The target was a DUF6140 family protein from Bacteroidales.

Target sequence, possibly a single domain: MALFKVSVIRSYRGPSVVIEPGMSVQVSQFQLIDPVCFNGGQSVQDAFMRIYGIDLKKAGLLNVAYLRSERIG

Starting antibody Fv, numbered sequentially along each chain: VH: QVQLVESGPEMRKPGESLKISCKTSGYNFKFYFMAWVRQLPGKGLQWMGIINPEEGDTRYHPSVQGHVTMSTDSSLTTAYLQWSSLKASDTGIYYCARDYNTFSYYSALESWGQGTLVTVSS VL: DIQLTQSPDSLAVSLGERATINCKSSQSVYSSSYNMNLLAWYQHKSGQPPKLLFFWDNIRYSGVSDRFSGSGSGTDFTLTIDNLQAEDVALYYCQHGLTLPSNFGQGTKLEIK

Structure prediction before any mutation:
């Protein structure tokens, strides 16, 4: 089981969504595959919704241009 | 702060052995792949290979396969590049570089050592 | 193996003008897993280690000036430097990250005219 920190690396300011560097979530998975790309990024989507109330998929932000995953465990 | 500090310049004769080092700090050594990149006289950058410190797996460019060995020591957070028998054509600058991530094999080299000059001549 | 060919091999551009460097790959560097082209750009100044400028589909690395921009897709990629400054004199390299070996282009030397 690997633990990943998924962080915002680029600001976005939209009509209903704002993200900025410094925002992050943690997700666990067995696969050493980028959580942003694994299973459509669902774990990352769910974590940002839970922690920040942000729907990354709807905003078009669930991708590696805005999010960097780093293994921390 | 991520740092990669390579060992100093080396002078050797053809047929001699050499092991150069890349001491790292500021990150979890085992989670990031380490690449070696060289620049031979009058040439551009050449990717030599990559090592996964967690598993010890290595992949070499065909032009150096069987000629160099990459290794790591996780307790010292150090990567190594080694020749058992140097050739004059090995003269050049050797960089260690940490990959951007650890996901499968792909490369974008985020952090670089300062380079080790290796001179091999009679 | 994927080969990268840069053009031109060298160029000279006046201060304040635009420099354009091209990189062509022998086959696509597109990753369906990332839905991105896995191409990076580096700056290599004399006496210094190489420096990452861009990775993948034109993601600017932290601390890289907005005067630099990347573009392209498939097999054809471009690095553009606007408002050229003296500090931009360097060798520039593209590199792919799709497969191993992760080859570099042959390099492009940028000078002030």
């Amino acid at each position: 089981m690997a633990l990943f920190k998924v962080s915002v690396i680029r600001s976005y300011r939209g009509p209903s969504v704002v993200i900025e560097p410094g925002m992050s979530v943690q997700v666990s998975q067995f696969q050493l595959i980028d959580p942003v790309c694994f299973n459509g990024g669902q774990s990352v989507q769910d974590a940002f919704m839970r922690i920040y109330g942000i729907d990354l998929k709807k905003a078009g932000l669930l991708n590696v241009a805005y999010l960097r995953s780093e293994r921390i465990g | 702060q991520v740092q990669l500090v390579e060992s100093g310049p080396e002078m050797r004769k053809p047929g001699e052995s050499l092991k150069i080092s890349c001491k790292t700090s500021g990150y979890n050594f085992k989670f990031y792949f380490m690449a070696w990149v060289r620049q031979l006289p009058g040439k551009g950058l050449q990717w030599m290979g990559i090592i996964n410190p967690e598993e010890g797996d290595t992949r070499y460019h065909p032009s150096v396969q069987g000629h160099v060995t990459m290794s790591t020591d996780s307790s010292l957070t150090t990567a190594y590049l080694q020749w058992s028998s140097l050739k004059a054509s090995d003269t050049g600058i050797y960089y260690c570089a940490r990959d951007y991530n650890t996901f499968s094999y792909y490369s974008a080299l985020e952090s670089w050592g300062q380079g080790t000059l290796v001179t091999v001549s009679s | 193996d994927i080969q990268l060919t840069q053009s031109p091999d060298s160029l000279a551009v006046s201060l304040g003008e635009r420099a354009t460097i091209n990189c062509k790959s022998s086959q696509s560097v597109y990753s369906s897993s990332y839905n991105m082209n896995l191409l990076a750009w580096y700056q290599h100044k004399s006496g210094q280690p190489p420096k990452l400028l861009f990775f993948w589909d034109n993601i600017r690395y932290s601390g890289v000036s907005d005067r630099f921009s990347g573009s392209g897709s498939g097999t054809d990629f471009t690095l553009t430097i606007d408002n050229l400054q003296a500090e931009d004199v360097a060798l520039y390299y593209c590199q792919h990250g799709l497969t191993l070996p992760s080859n570099f282009g042959q390099g492009t030397k940028l000078e002030i005219k």

Every structure and outcome described here was computed rather than measured.

The first candidate changed light-chain leucine 100 to threonine, at a CDR-L3 position without steady target contact. The variant was predicted to bind more tightly than the starting design and became the current lead. Thr100 made no lasting contact either, and light-chain Trp56 lost touch with target Val64, so the contacts did not explain the gain.

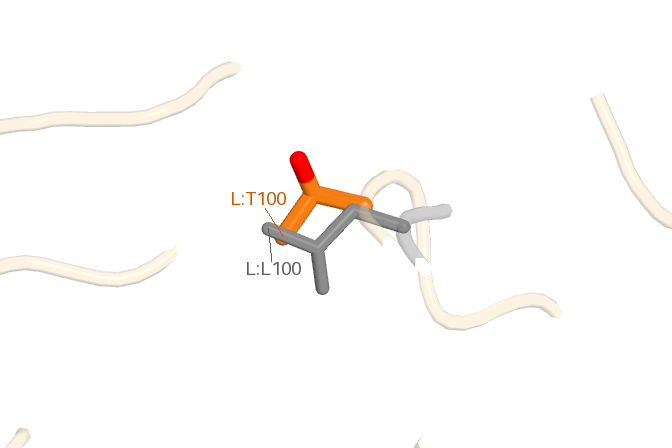
Light-chain leucine 100 to threonine, with no target residue near enough to draw; close-ups show old side chains gray, new ones orange and target residues blue. Only one of the repeated predictions is pictured each time, with dashes for its possible hydrogen bonds; the text goes by what most predictions agree on, which may be fewer bonds.

Heavy-chain tyrosine 32, a CDR-H1 residue hydrogen-bonded to target Glu70, was changed to leucine. The modelled grip loosened. Leucine, lacking a hydroxyl, found no steady partner, and heavy-chain Thr102 also lost its hydrogen bond to the backbone of target Arg71. The tyrosine probably helped secure this stretch of target strand.

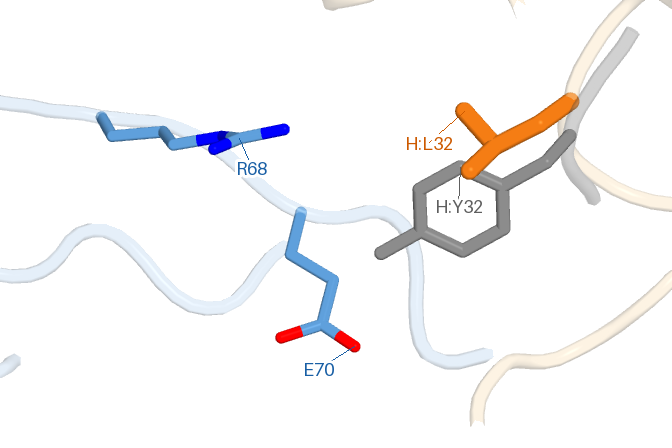
Heavy-chain tyrosine 32 to leucine, with target Arg68 and Glu70.

The next candidate changed heavy-chain tyrosine 100 to valine and phenylalanine 103 to tryptophan, both in CDR-H3. Tyr100 had lain against target Arg68 and formed a backbone hydrogen bond with it, while Phe103 had nestled among target Phe4, Leu32, Ile33, Asp34 and Ser69. Predicted binding fell far below that of the current lead. No reliable binding arrangement emerged. Valine may have offered too little surface, or tryptophan too much bulk.

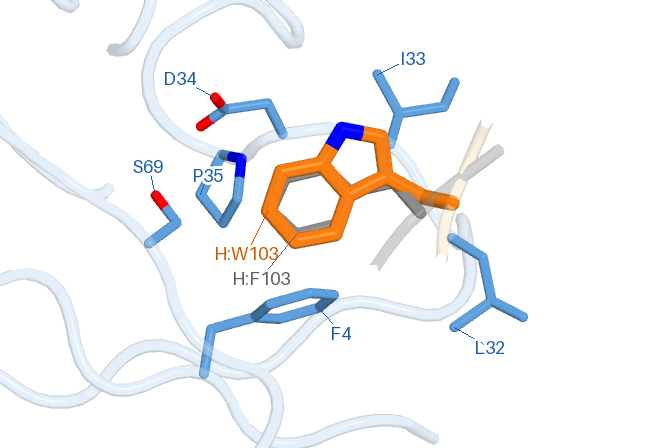
Heavy-chain phenylalanine 103 to tryptophan, with target Phe4, Leu32, Ile33, Asp34, Pro35 and Ser69.

Heavy-chain tyrosine 106 to lysine, in CDR-H3, was paired with light-chain aspartate 57 to alanine, in CDR-L2. Neither original residue touched the target consistently. The computed result was a binder roughly on par with the current lead, which was retained. Neither replacement engaged the target, although light-chain Trp56 regained contact with target Val64.

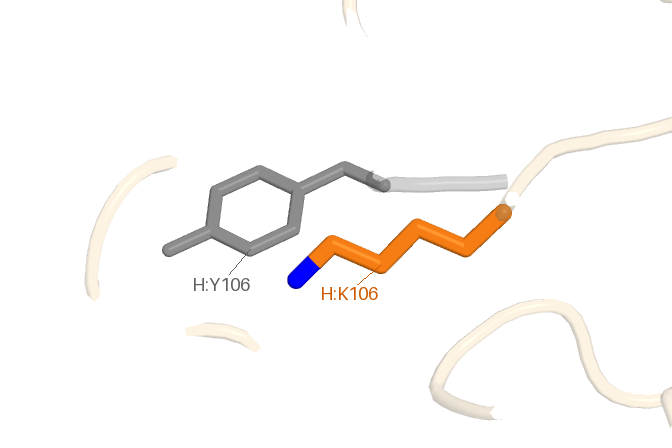
Heavy-chain tyrosine 106 to lysine, with no target residue near enough to draw.

Heavy-chain phenylalanine 103, seated in the largely hydrophobic patch around target Phe4, Leu32 and Ile33, was changed to arginine. With arginine installed, the antibody was expected to be a far inferior binder. The complex could not be modelled with confidence. Burying a charge among nonpolar side chains was probably too costly, even with target Asp34 nearby.

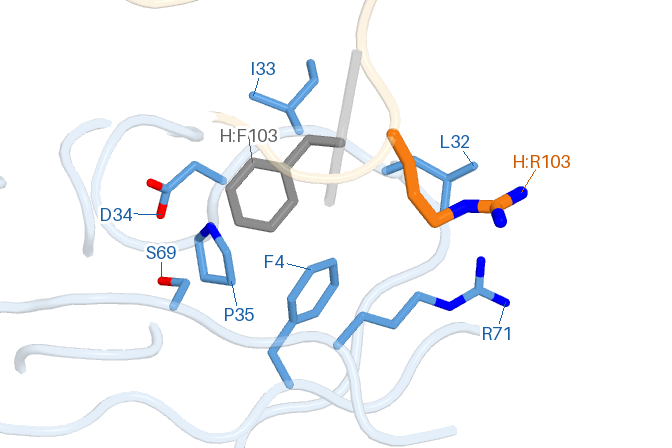
Heavy-chain phenylalanine 103 to arginine, with target Phe4, Leu32, Ile33, Asp34, Pro35, Ser69 and Arg71.

Another candidate changed heavy-chain tyrosine 32 to glutamate and glutamate 110 to tyrosine. Tyr32 had hydrogen-bonded to target Glu70, and Glu110, in CDR-H3, had formed a salt bridge with target Arg68. The variant was predicted to bind far less tightly than the current lead. Its placement on the target was uncertain. Repulsion from Glu70 and loss of the salt bridge were both plausible causes.

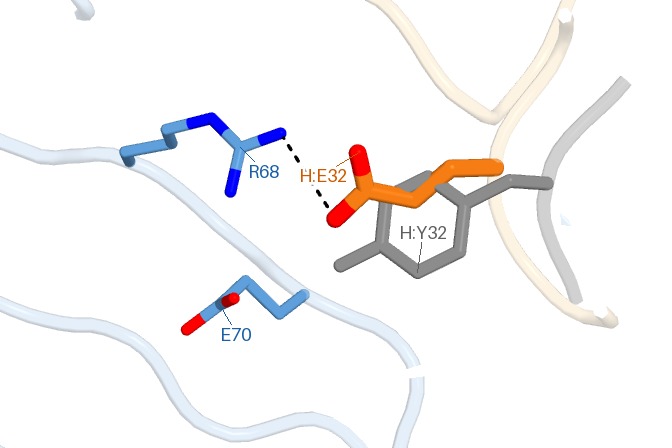
Heavy-chain tyrosine 32 to glutamate, with target Arg68 and Glu70.

Heavy-chain tyrosine 100 to histidine was combined with heavy-chain glutamate 110 to tyrosine, altering both the ring that rested on target Arg68 and the acid that paired with it. The predicted hold weakened greatly. No dependable complex was obtained, perhaps because Arg68 was offered a smaller ring and no countercharge, though the two effects could not be separated.

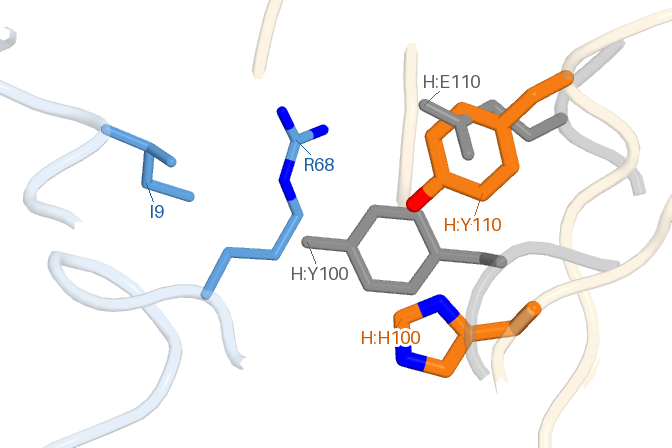
Heavy-chain tyrosine 100 to histidine and glutamate 110 to tyrosine, with target Ile9 and Arg68.

Heavy-chain glutamate 54 to leucine, in CDR-H2, came with light-chain isoleucine 59 to glutamate, in CDR-L2. Glu54 had formed a salt bridge with target Arg71, and Ile59 had touched target Ala65. In the model, binding dropped steeply relative to the current lead. The antibody found no convincing position. Removing a charge pair or placing an acid at a nonpolar contact could each have been responsible.

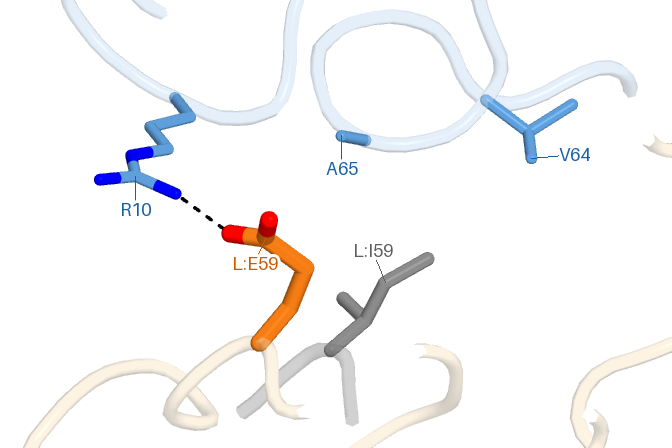
Light-chain isoleucine 59 to glutamate, with target Arg10, Val64 and Ala65.

Light-chain tyrosine 34, which lay in CDR-L1 against target Asp34 and Cys37, was changed to tryptophan. The prediction was a much poorer binder than the current lead. Tryptophan only grazed those residues, suggesting that its larger ring system could not settle against this target loop.

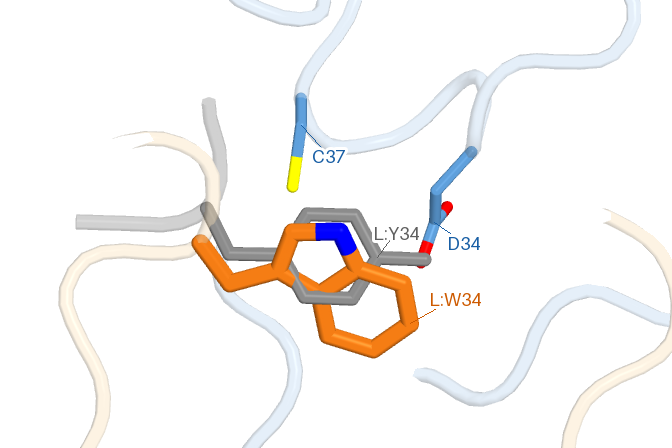
Light-chain tyrosine 34 to tryptophan, with target Asp34 and Cys37.

The following candidate changed heavy-chain aspartate 99 to asparagine and threonine 102 to glutamine, both in CDR-H3. Asp99 had no steady target contact, whereas Thr102 hydrogen-bonded to the backbone of target Arg71. With both installed, the antibody was expected to be a superior binder, and it became the current lead. Gln102 kept the hydrogen bond and also lay against target Glu70, while Asn99 stayed out of contact. Glutamine's longer reach may have helped, but so might the removal of a charge at position 99.

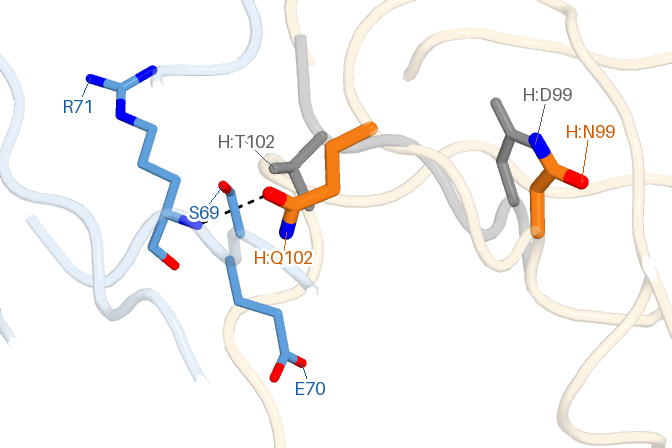
Heavy-chain threonine 102 to glutamine and aspartate 99 to asparagine, with target Ser69, Glu70 and Arg71.

Heavy-chain tyrosine 32 to leucine was next joined with heavy-chain tyrosine 100 to serine. These tyrosines had engaged target Glu70 and Arg68, respectively. The variant was predicted to bind far more weakly than the current lead. No trustworthy arrangement remained. Leucine alone had been unfavorable earlier, and losing the ring beside Arg68 probably compounded the damage.

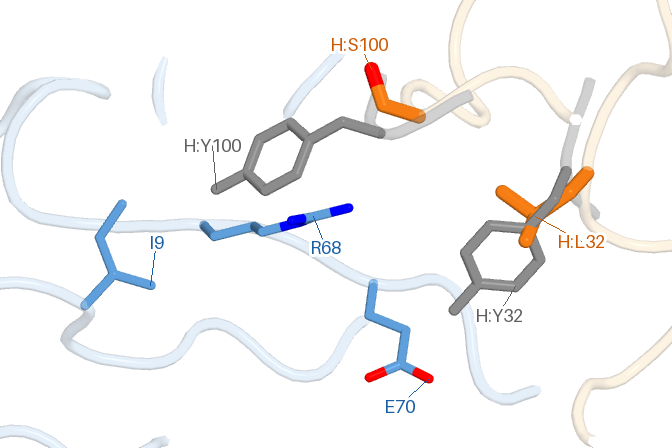
Heavy-chain tyrosine 100 to serine and tyrosine 32 to leucine, with target Ile9, Arg68 and Glu70.

Heavy-chain leucine 109, a CDR-H3 residue without lasting target contact, was changed to isoleucine. The computed grip loosened sharply. Ile109 also stayed clear of the target. Light-chain Trp56 and Ile59 gained contact with target Val64, and light-chain Tyr34 lost a hydrogen bond to target Asp34. These shifts hardly explained so large a fall, but branching nearer the backbone may have disturbed the loop.

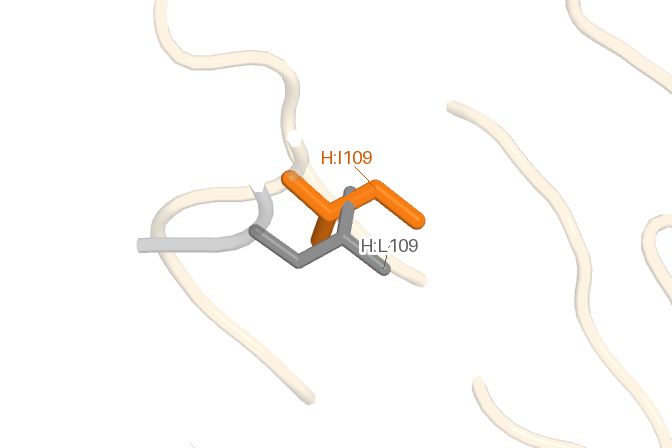
Heavy-chain leucine 109 to isoleucine, with no target residue near enough to draw.

A further candidate changed heavy-chain phenylalanine 31 to histidine and glutamate 54 to tyrosine. Phe31, in CDR-H1, had covered target Arg71, Ile72 and Gly73, and Glu54 had paired with Arg71. Modelled binding moved downward from the current lead. His31 touched only Arg71, hydrogen-bonding to its backbone, while Tyr54 leaned on target Leu32. The new contacts apparently did not repay the lost coverage and salt bridge.

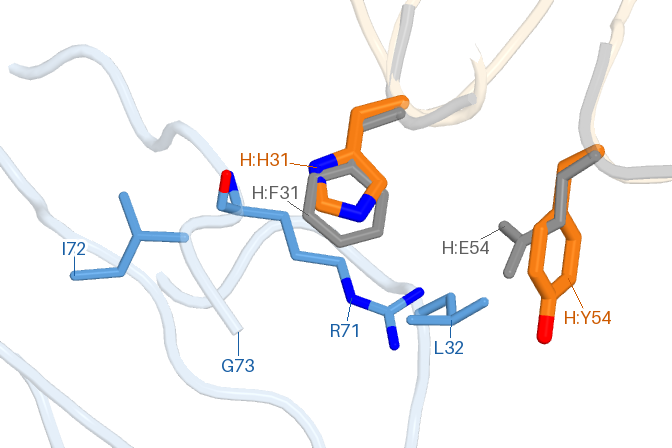
Heavy-chain phenylalanine 31 to histidine and glutamate 54 to tyrosine, with target Leu32, Arg71, Ile72 and Gly73.

Heavy-chain tyrosine 106 to serine was paired with light-chain aspartate 57 to alanine, at positions lacking steady target contact. The computed result was a better binder, which became the current lead. Neither new residue engaged the target, and light-chain Tyr34 lost its hydrogen bond to target Asp34, so the contacts left the gain unexplained. The same alanine had brought no gain alongside lysine, hinting that serine suited position 106 better, although the lead had changed in between.

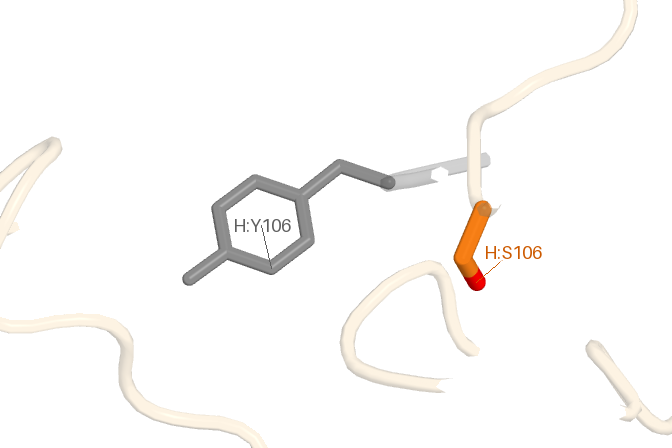
Heavy-chain tyrosine 106 to serine, with no target residue near enough to draw.

Heavy-chain tyrosine 100, the ring resting on target Arg68, was changed to serine on its own. With serine installed, the antibody was expected to be a markedly inferior binder. Ser100 scarcely reached Arg68, and heavy-chain Gln102 lost its contact with target Glu70 and its bond to the Arg71 backbone. Heavy-chain Arg98 no longer sat near the like-charged Arg68, but any relief was evidently insufficient. The large ring probably anchored CDR-H3, consistent with the earlier candidates bearing smaller residues here.

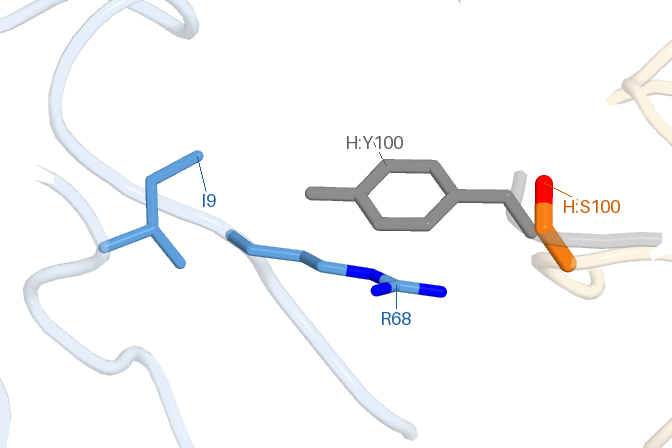
Heavy-chain tyrosine 100 to serine, with target Ile9 and Arg68.

Heavy-chain glutamine 102 to tyrosine was combined with heavy-chain phenylalanine 103 to lysine. Gln102 had lain along target Glu70 and Arg71, bonding to the latter's backbone, and Phe103 had filled the patch around target Phe4. The variant was predicted to bind far less tightly than the current lead. Tyr102 touched target Phe4, Leu32 and Arg71 and hydrogen-bonded to Arg71, but Lys103 merely brushed Leu32. Heavy-chain Phe31 lost target Ile72 and Gly73, and heavy-chain Tyr32 lost its bond to Glu70. As with arginine, a charge probably suited the patch poorly, though Tyr102 may have contributed.

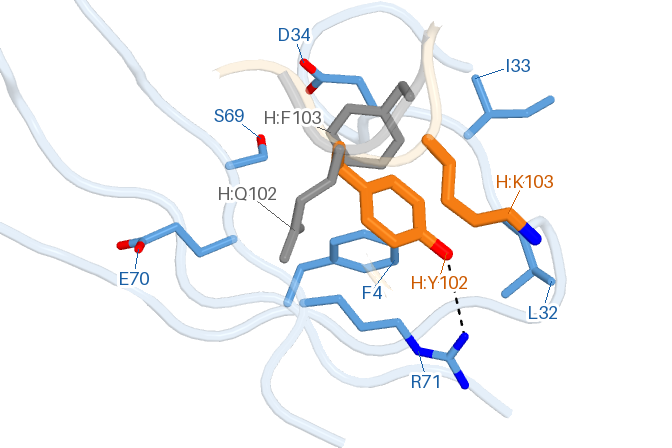
Heavy-chain glutamine 102 to tyrosine and phenylalanine 103 to lysine, with target Phe4, Leu32, Ile33, Asp34, Ser69, Glu70 and Arg71.

The best design carried heavy-chain Asn99, Gln102 and Ser106 with light-chain Ala57 and Thr100. It had a confidently modelled interface and was predicted to bind far better than the starting antibody.

Its sequence was: VH: QVQLVESGPEMRKPGESLKISCKTSGYNFKFYFMAWVRQLPGKGLQWMGIINPEEGDTRYHPSVQGHVTMSTDSSLTTAYLQWSSLKASDTGIYYCARNYNQFSYSSALESWGQGTLVTVSS VL: DIQLTQSPDSLAVSLGERATINCKSSQSVYSSSYNMNLLAWYQHKSGQPPKLLFFWANIRYSGVSDRFSGSGSGTDFTLTIDNLQAEDVALYYCQHGLTTPSNFGQGTKLEIK

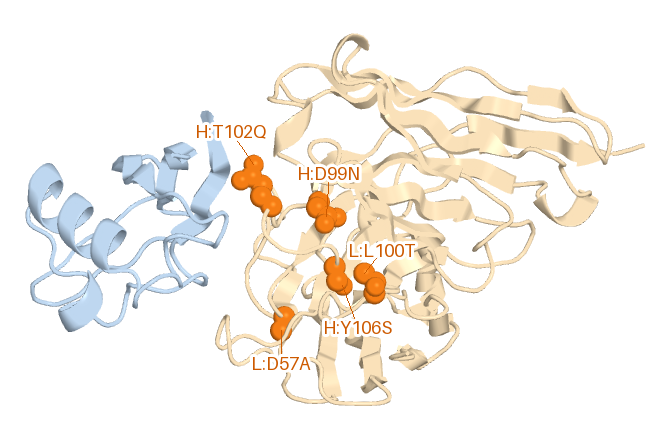
The final complex, with the target pale blue, the antibody pale orange and the changed side chains as orange spheres.

The predictions favored a binder that held the target strand from Arg68 to Gly73 and filled the hydrophobic patch around Phe4, Leu32 and Ile33. On the heavy chain, this meant phenylalanine at 103 for the patch, tyrosine at 100 against Arg68, and tyrosine at 32 to hydrogen-bond with Glu70. The best design also placed Gln102 at the Arg71 backbone, Phe31 over the strand's end, and Glu54 and Glu110 opposite Arg71 and Arg68, though these were changed only in combinations. On the light chain, tyrosine was preferred to tryptophan at 34, beside target Cys37, while nonpolar Met36, Trp56 and Ile59 covered target Val64 and Ala65.

The predictions argued against a positive charge in the hydrophobic patch, a small residue at heavy-chain 100, isoleucine at heavy-chain 109, and combinations that removed either salt bridge. They favored keeping the aromatic anchors intact while placing small or uncharged polar residues around them, mostly at positions without steady target contact.